The target is an HNH nuclease domain-containing protein from Twortvirinae.

Target sequence: MVENKINEIWKPIKKEYFNKYNFYVSNLGRVKINDRLSKVHQDRDGYLTVRVNNKKHMVHRLVYEYFGNDFIKSNHVHHIDGNKQNNCIDNLECISPSEHNKRHHKDNTFNRYNRGYALTEDERKAIASKYKPRKYTQPMLAKEYNISEITVRRIIKKYKKD

Starting minibinder sequence: SEEEDEPMSPAEMAELENELGGLLDRIAPHAPEENHEEFIEEVMELANPRQLRRIARAIREGPESLDELERRINRILDEEQ

All structures and outcomes here were computed by a structure prediction model, not measured, so real binding may differ.

The first mutant, Glu17→Arg/Asp25→Ala/Glu41→Val, was far less likely to bind than the starting design, by the model, and could not be placed reliably on the target. Binder Asp25, on helix 1, had formed salt bridges with target Arg51 and Lys56, which alanine cannot do. Binder Glu17 and Glu41 had only grazed the surface, although an arginine at 17 would bring positive charge near target Lys20 and Arg51. Poorer charge pairing was a plausible cause, but no single mutation could be blamed.

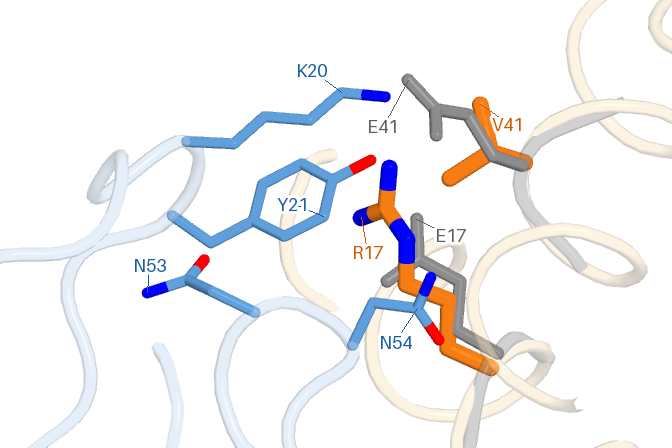
Glu17→Arg and Glu41→Val overlaid on the earlier pose, with old side chains gray, new ones orange, and target Lys20, Tyr21, Asn53 and Asn54 blue. Here and below, any dashes link polar atoms that lie close in one sampled model; a bond that most other predictions lack is treated as absent in the text.

Pro10→His/Ala14→Leu/Pro29→Trp made predicted binding much less likely. In helix 1 of the binder, Pro10 had rested against target Tyr21, and Ala14 had fitted among target Tyr21, Phe23 and Ile33. The binder's loop residue Pro29 had scarcely reached target Arg44. All three replacements were larger, and leucine may have overfilled a space suited to a methyl group, but there was no dependable complex in which to check.

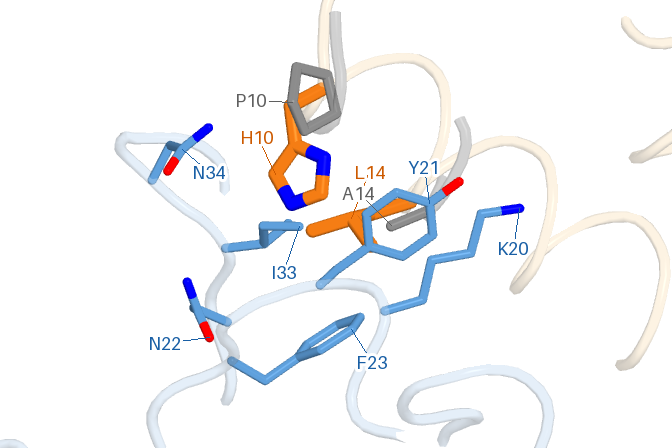
Ala14→Leu and Pro10→His on the earlier pose, near target Tyr21, Phe23 and Ile33.

With Ala11→Leu/Glu17→Gln/Asn18→Gly, the model again found binding far less likely, and it settled on no convincing arrangement. Binder Ala11 had lain against target Arg36, while binder Asn18 had hydrogen-bonded to target His41 and to the backbone of target Lys39 and Arg51. Glycine has no side chain to make such bonds and tends to weaken a helix. That made it a reasonable suspect, though the other two mutations may have contributed.

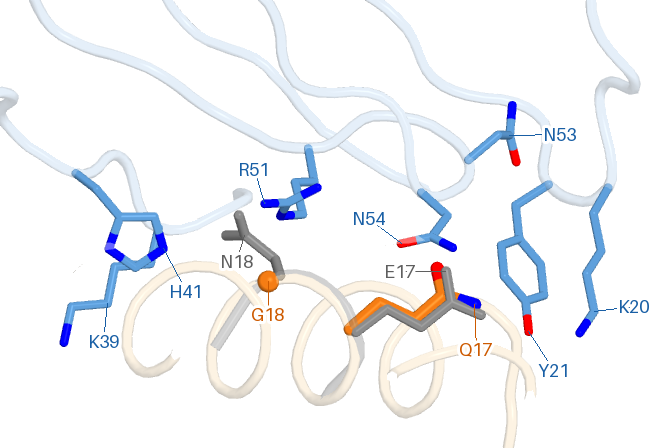
Asn18→Gly and Glu17→Gln on the earlier pose, with target residues including Lys39, His41 and Arg51.

The single mutation Glu37→Lys, in helix 2, lowered the modelled likelihood of binding and left the binder's placement uncertain. The glutamate had lain along target Lys55 and formed a salt bridge with it, while its backbone hydrogen-bonded to target Asn54. Lysine keeps the same backbone groups, so the likelier problem was the charge reversal, which would set one positive side chain against another.

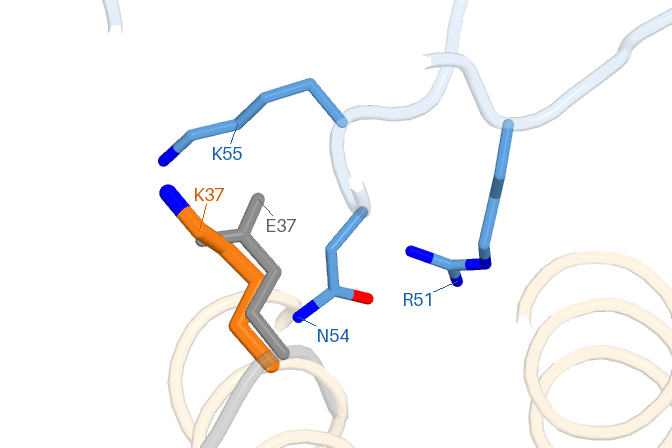
Glu37→Lys on the earlier pose, beside target Arg51, Asn54 and Lys55.

Asn18→Glu gave a mutant that was much less likely to bind, according to the model. No trustworthy complex emerged, but the old contacts suggested a reason. Asparagine's amide can both donate and accept hydrogen bonds, which suited the target backbone at Lys39 and Arg51. Glutamate is longer, and its charged carboxylate cannot donate. Having basic target residues nearby did not make this a good place for an acid, presumably because the bonds were to their main chain.

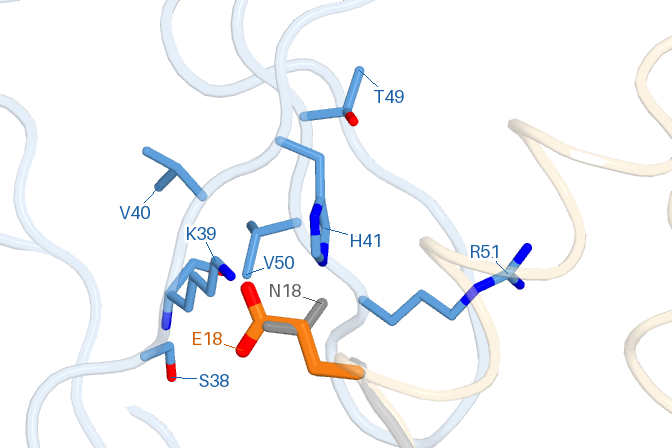
Asn18→Glu on the earlier pose, among target residues including Lys39, His41, Val50 and Arg51.

Ala11→Glu made the binder more likely to bind, by the model. Alanine had touched only target Arg36, whereas glutamate kept that contact, reached target Asn34 and hydrogen-bonded to it. The gain probably came from a longer, polar side chain engaging more of this target loop, since no salt bridge to the arginine appeared. This mutant became the working design.

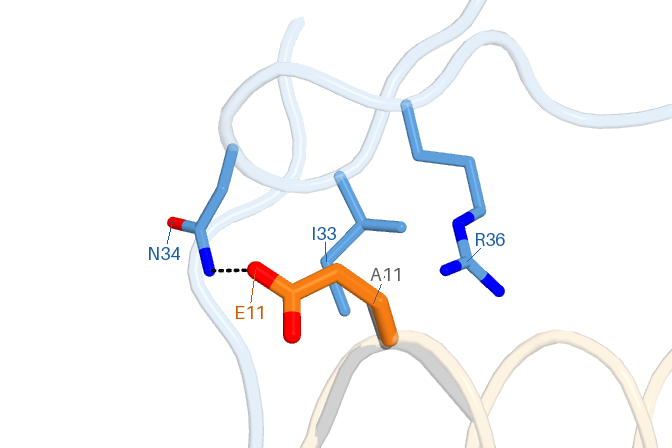
Ala11→Glu with target Ile33, Asn34 and Arg36, the old binder superimposed on the new pose.

Compared with that working design, Gly22→Ala was predicted to be far less likely to bind. Glycine had only brushed target His41, and the added methyl group now pressed against it. The binder shifted, and the backbone of its Asn18 lost a hydrogen bond to the same histidine. In this sequence context, the new contact apparently did not make up for the rearrangement, and the mutation was set aside.

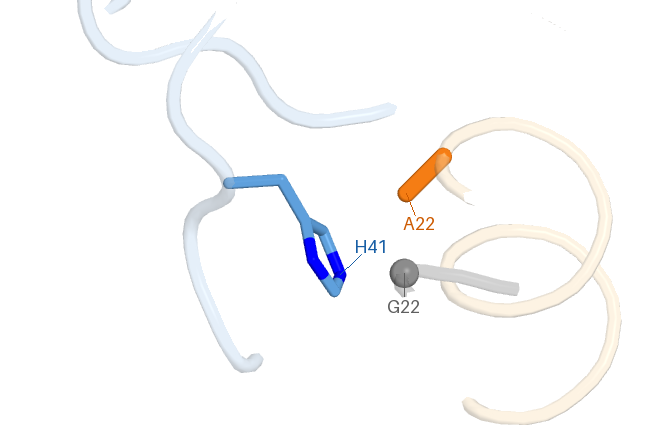
Gly22→Ala next to target His41.

Glu12→Asp raised the predicted likelihood of binding. The glutamate had made only marginal contact with target Arg36, but aspartate formed a salt bridge with it. The charge was unchanged, so the shorter side chain probably held its carboxylate in a better position. Asp12 joined Glu11 in the working design, and together with binder Glu15 they made an acidic cluster around this arginine.

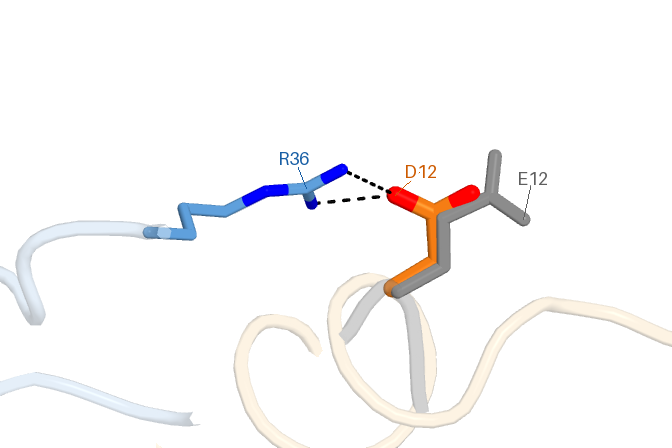
Glu12→Asp and target Arg36, with the old binder overlaid on the new pose.

For Phe39→Met/Ile40→Leu/Asp78→Glu, the computed chance of binding fell sharply. Binder Ile40 had nestled against target Arg51 and Asn54, while leucine kept only the Asn54 contact in a shifted complex. Binder position 39 lost a faint contact with target Tyr117, and position 78 had no stable partner before or after. Isoleucine branches closer to the backbone than leucine and may have fitted better, although this mutant did not isolate that effect.

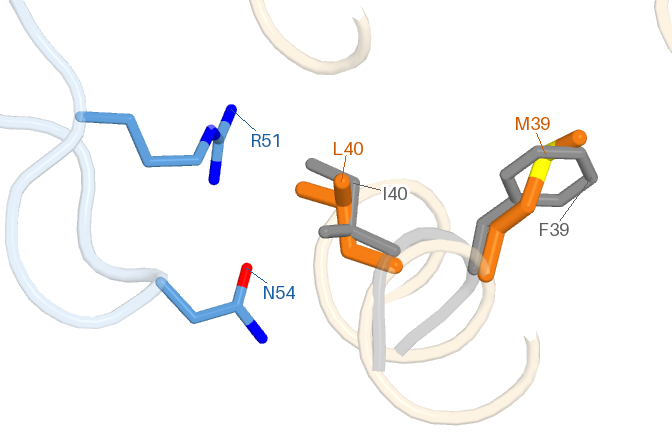
Ile40→Leu and Phe39→Met with target Arg51 and Asn54, the old binder overlaid on the new pose.

Asn74→Thr, in helix 4, left the binder about as likely to bind as before, in the model's estimate. Threonine gave up the asparagine's contact with target Ile150, and binder Ala14 no longer touched target Phe23. Neither contact seemed essential in this setting. The working design kept Asn74.

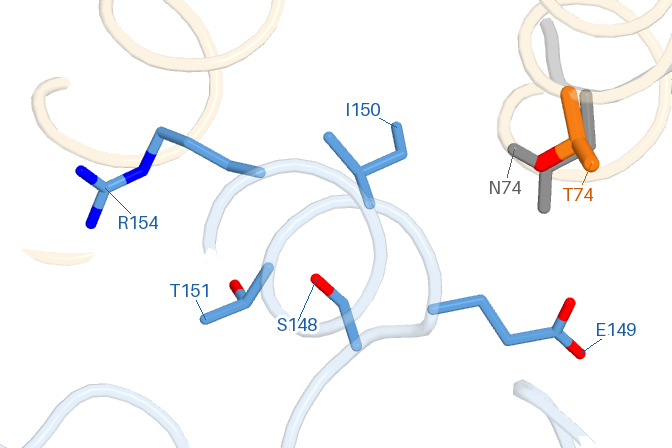
Asn74→Thr near target Ser148, Glu149, Ile150, Thr151 and Arg154.

The model judged Glu15→Gln/Ala31→Gln/Glu70→Ser less likely to bind. At binder position 15, the salt bridge to target Arg36 became a hydrogen bond from a neutral amide, and the new residues at 31 and 70 made no lasting target contact. The binder also moved, so that its Gly21 backbone gained a hydrogen bond to target Arg51 while its Ala14 left target Phe23. Weaker attraction to Arg36 could have explained the decline, but the mutations were not tested separately.

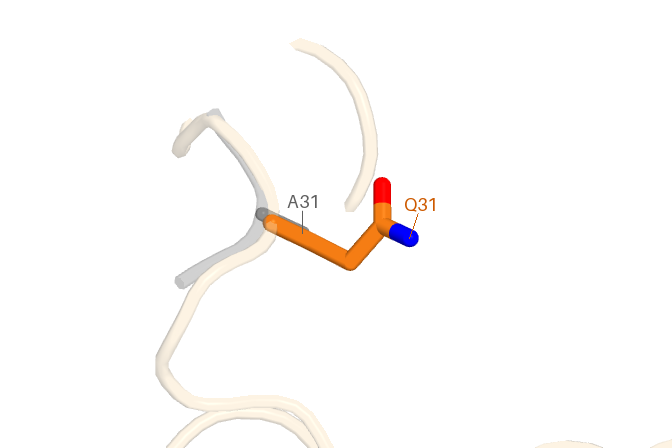
Ala31→Gln, with the old binder overlaid on the new pose and no target residue near enough to draw.

After Asn18→Thr, binding was far less likely in the prediction, and no well-defined complex formed. Threonine is polar, but it is shorter than asparagine and branches beside the helix backbone. Its hydroxyl probably could not reproduce the amide's bonds to target His41 and the main chain of target Lys39 and Arg51. Taken with the glutamate and glycine mutants, this pointed to a need for asparagine's particular reach and bonding pattern.

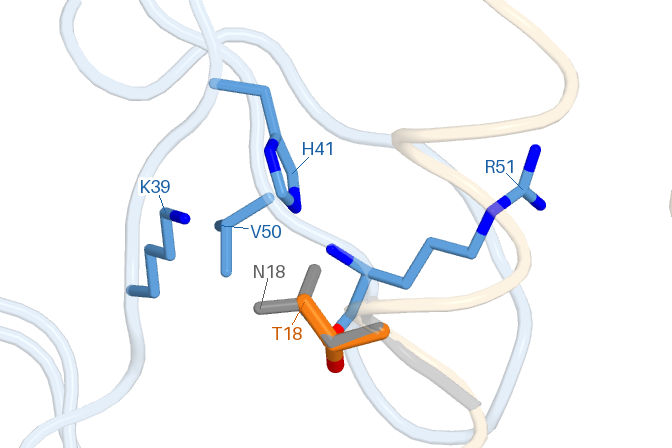
Asn18→Thr on the earlier pose, with target Lys39, His41, Val50 and Arg51.

Glu6→Arg/Gly22→Ala/Ala31→Leu came out of the model as more likely to bind, and all three mutations entered the working design. Binder Ala22 again sat against target His41, and the complex shifted. Binder Asn18 lost its hydrogen bonds to that histidine, while binder Glu19 gained one, and binder Asp25 lost its salt bridge to target Arg51. Neither Arg6 nor Leu31, both in binder loops, held a consistent target contact.

Gly22→Ala alone had done very badly, but it now had two companion mutations and a background containing Asp12. The Glu19 bond may have compensated, though the contacts did not reveal which change made the difference.

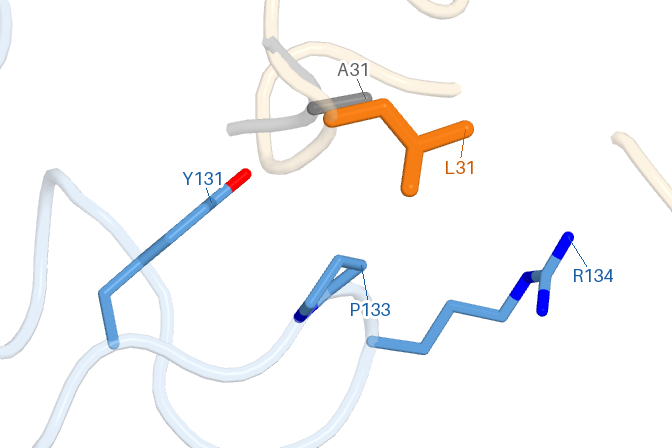
Ala31→Leu with target Tyr131, Pro133 and Arg134, the old binder superimposed on the new pose.

Glu33→Asp made no appreciable difference to the predicted likelihood of binding. On helix 2, the glutamate had formed salt bridges with target Arg51 and Lys56 and leaned against the lysine. The shorter aspartate kept only the bridge to Lys56. As the binder shifted, however, its Asp25 regained a salt bridge with target Arg51, and its Gly21 backbone hydrogen-bonded to that arginine, which may have offset the loss. Glu33 stayed in the working design.

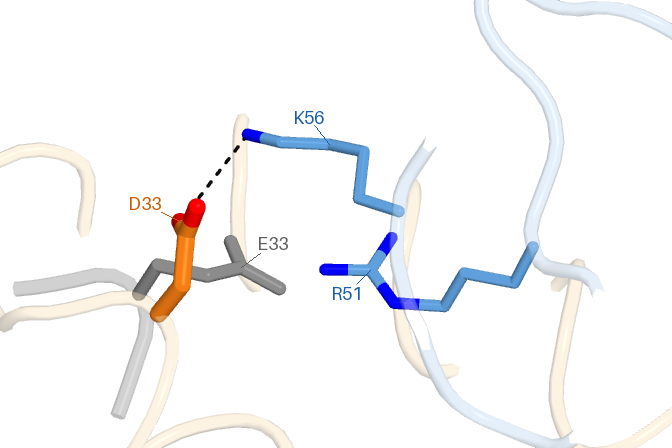
Glu33→Asp beside target Arg51 and Lys56.

Ile40→Ser left the binder much less likely to bind, by the model, which could no longer position it with confidence. Isoleucine had provided a substantial nonpolar surface against target Arg51 and Asn54, and small, polar serine would offer little of it. Because this mutation came alone, it was more direct evidence that the packing at binder position 40 mattered, even amid so many charged residues.

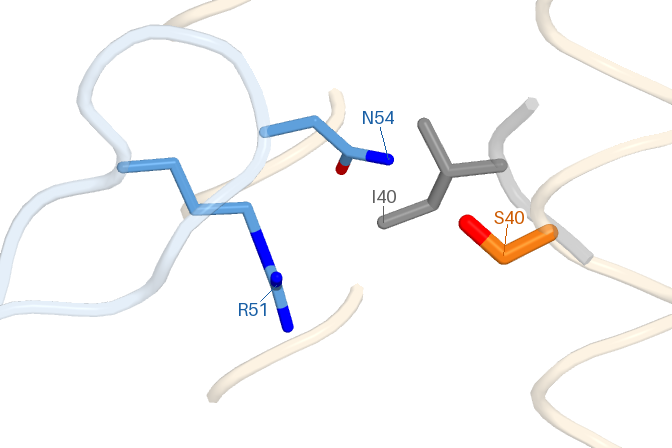
Ile40→Ser on the earlier pose, facing target Arg51 and Asn54.

With Ala22→Leu, the modelled likelihood of binding dropped steeply. Leucine still touched target His41, but the binder moved and its Glu19 lost the hydrogen bond to that residue. Space beside the histidine appeared to be tight: a methyl group could be accommodated in one context, whereas the bulkier leucine probably displaced the helix.

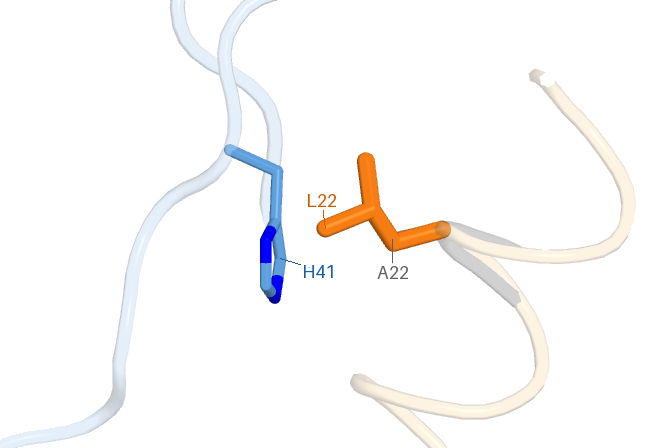
Ala22→Leu at target His41, with the old binder overlaid on the new pose.

Asp25→Thr/Glu34→Val/Ile40→Glu was computed to be far less likely to bind and yielded no reliable complex. Threonine removed the charge that binder Asp25 had paired with target Lys56, and glutamate put a carboxylate where binder Ile40 had packed against target Arg51 and Asn54. Binder Glu34 had lacked a regular partner. Either lost contact might have been responsible, and the result was consistent with the other replacements of Ile40.

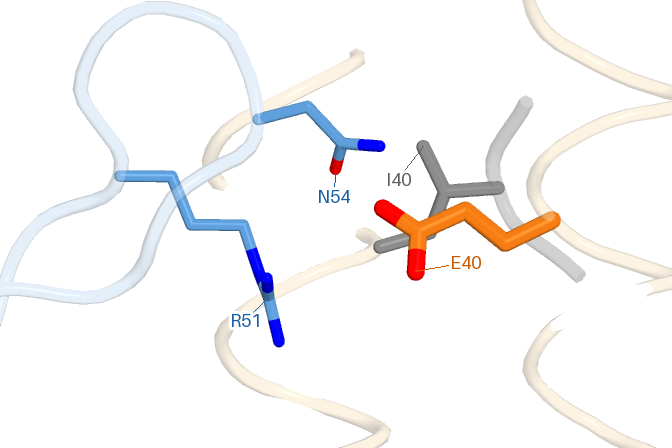
Ile40→Glu on the earlier pose, near target Arg51 and Asn54.

Glu17→Trp made binding much less likely, as the model saw it. The glutamate had only skimmed target Lys20, Tyr21, Arg51, Asn53 and Asn54. Tryptophan lay against Tyr21, Asn53 and Asn54, while binder Glu11 lost its packing against target Asn34. These contacts did not readily explain so large a drop. Losing a negative charge near basic residues, or covering polar groups with a bulky ring, may have cost more than the added packing returned.

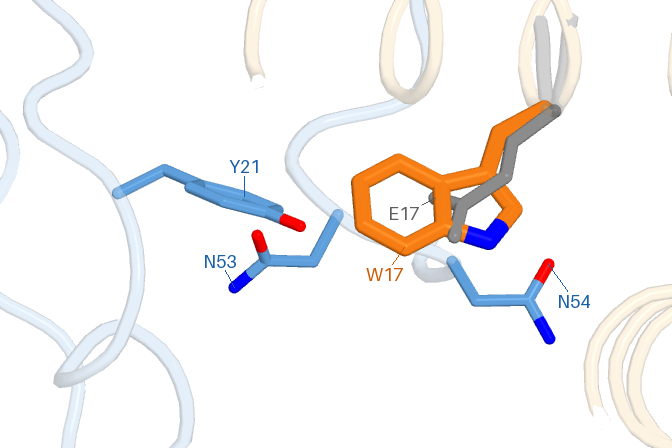
Glu17→Trp with target Tyr21, Asn53 and Asn54, the old binder superimposed on the new pose.

The best design overall carried Glu6→Arg/Ala11→Glu/Glu12→Asp/Gly22→Ala/Ala31→Leu and was far more likely to bind than the starting design, by the model.

Final sequence: SEEEDRPMSPEDMAELENELGALLDRIAPHLPEENHEEFIEEVMELANPRQLRRIARAIREGPESLDELERRINRILDEEQ

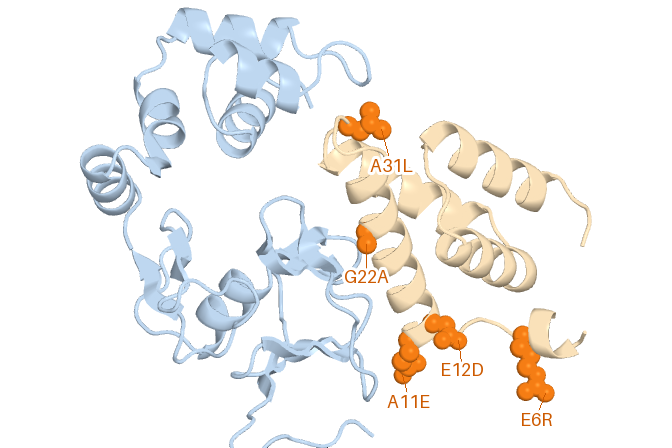
The whole final complex, with the target pale blue, the binder pale orange and side chains that differ from the start as orange spheres.

For this target, the predictions favored a binder whose first two helices placed acids against basic side chains. Binder Glu11, Asp12 and Glu15 gathered around target Arg36, with Glu11 also hydrogen-bonding to target Asn34. Binder Asp25 paired with target Lys56, binder Glu33 with target Arg51 and Lys56, and binder Glu37 with target Lys55. Aspartate was preferred to glutamate at position 12, while either served at 33.

They also favored a close fit between those charges: asparagine at binder position 18 for the target backbone at Lys39 and Arg51, and isoleucine at 40 against target Arg51 and Asn54. The binder's compact Pro10 and Ala14 covered the patch around target Tyr21. Beside target His41, binder position 22 did best when small, with alanine favored only in a combination where binder Glu19 hydrogen-bonded to the histidine. The binder's Arg6 and Leu31 came with that combination but had no demonstrated role of their own.

The predictions argued against replacing binder Asn18 or Ile40, reversing the charge at 37, or adding bulk at 17 or 22. Neutralizing positions 15 or 25 and enlarging 10 or 14 also looked unfavorable, although that evidence came only from mutants with several changes.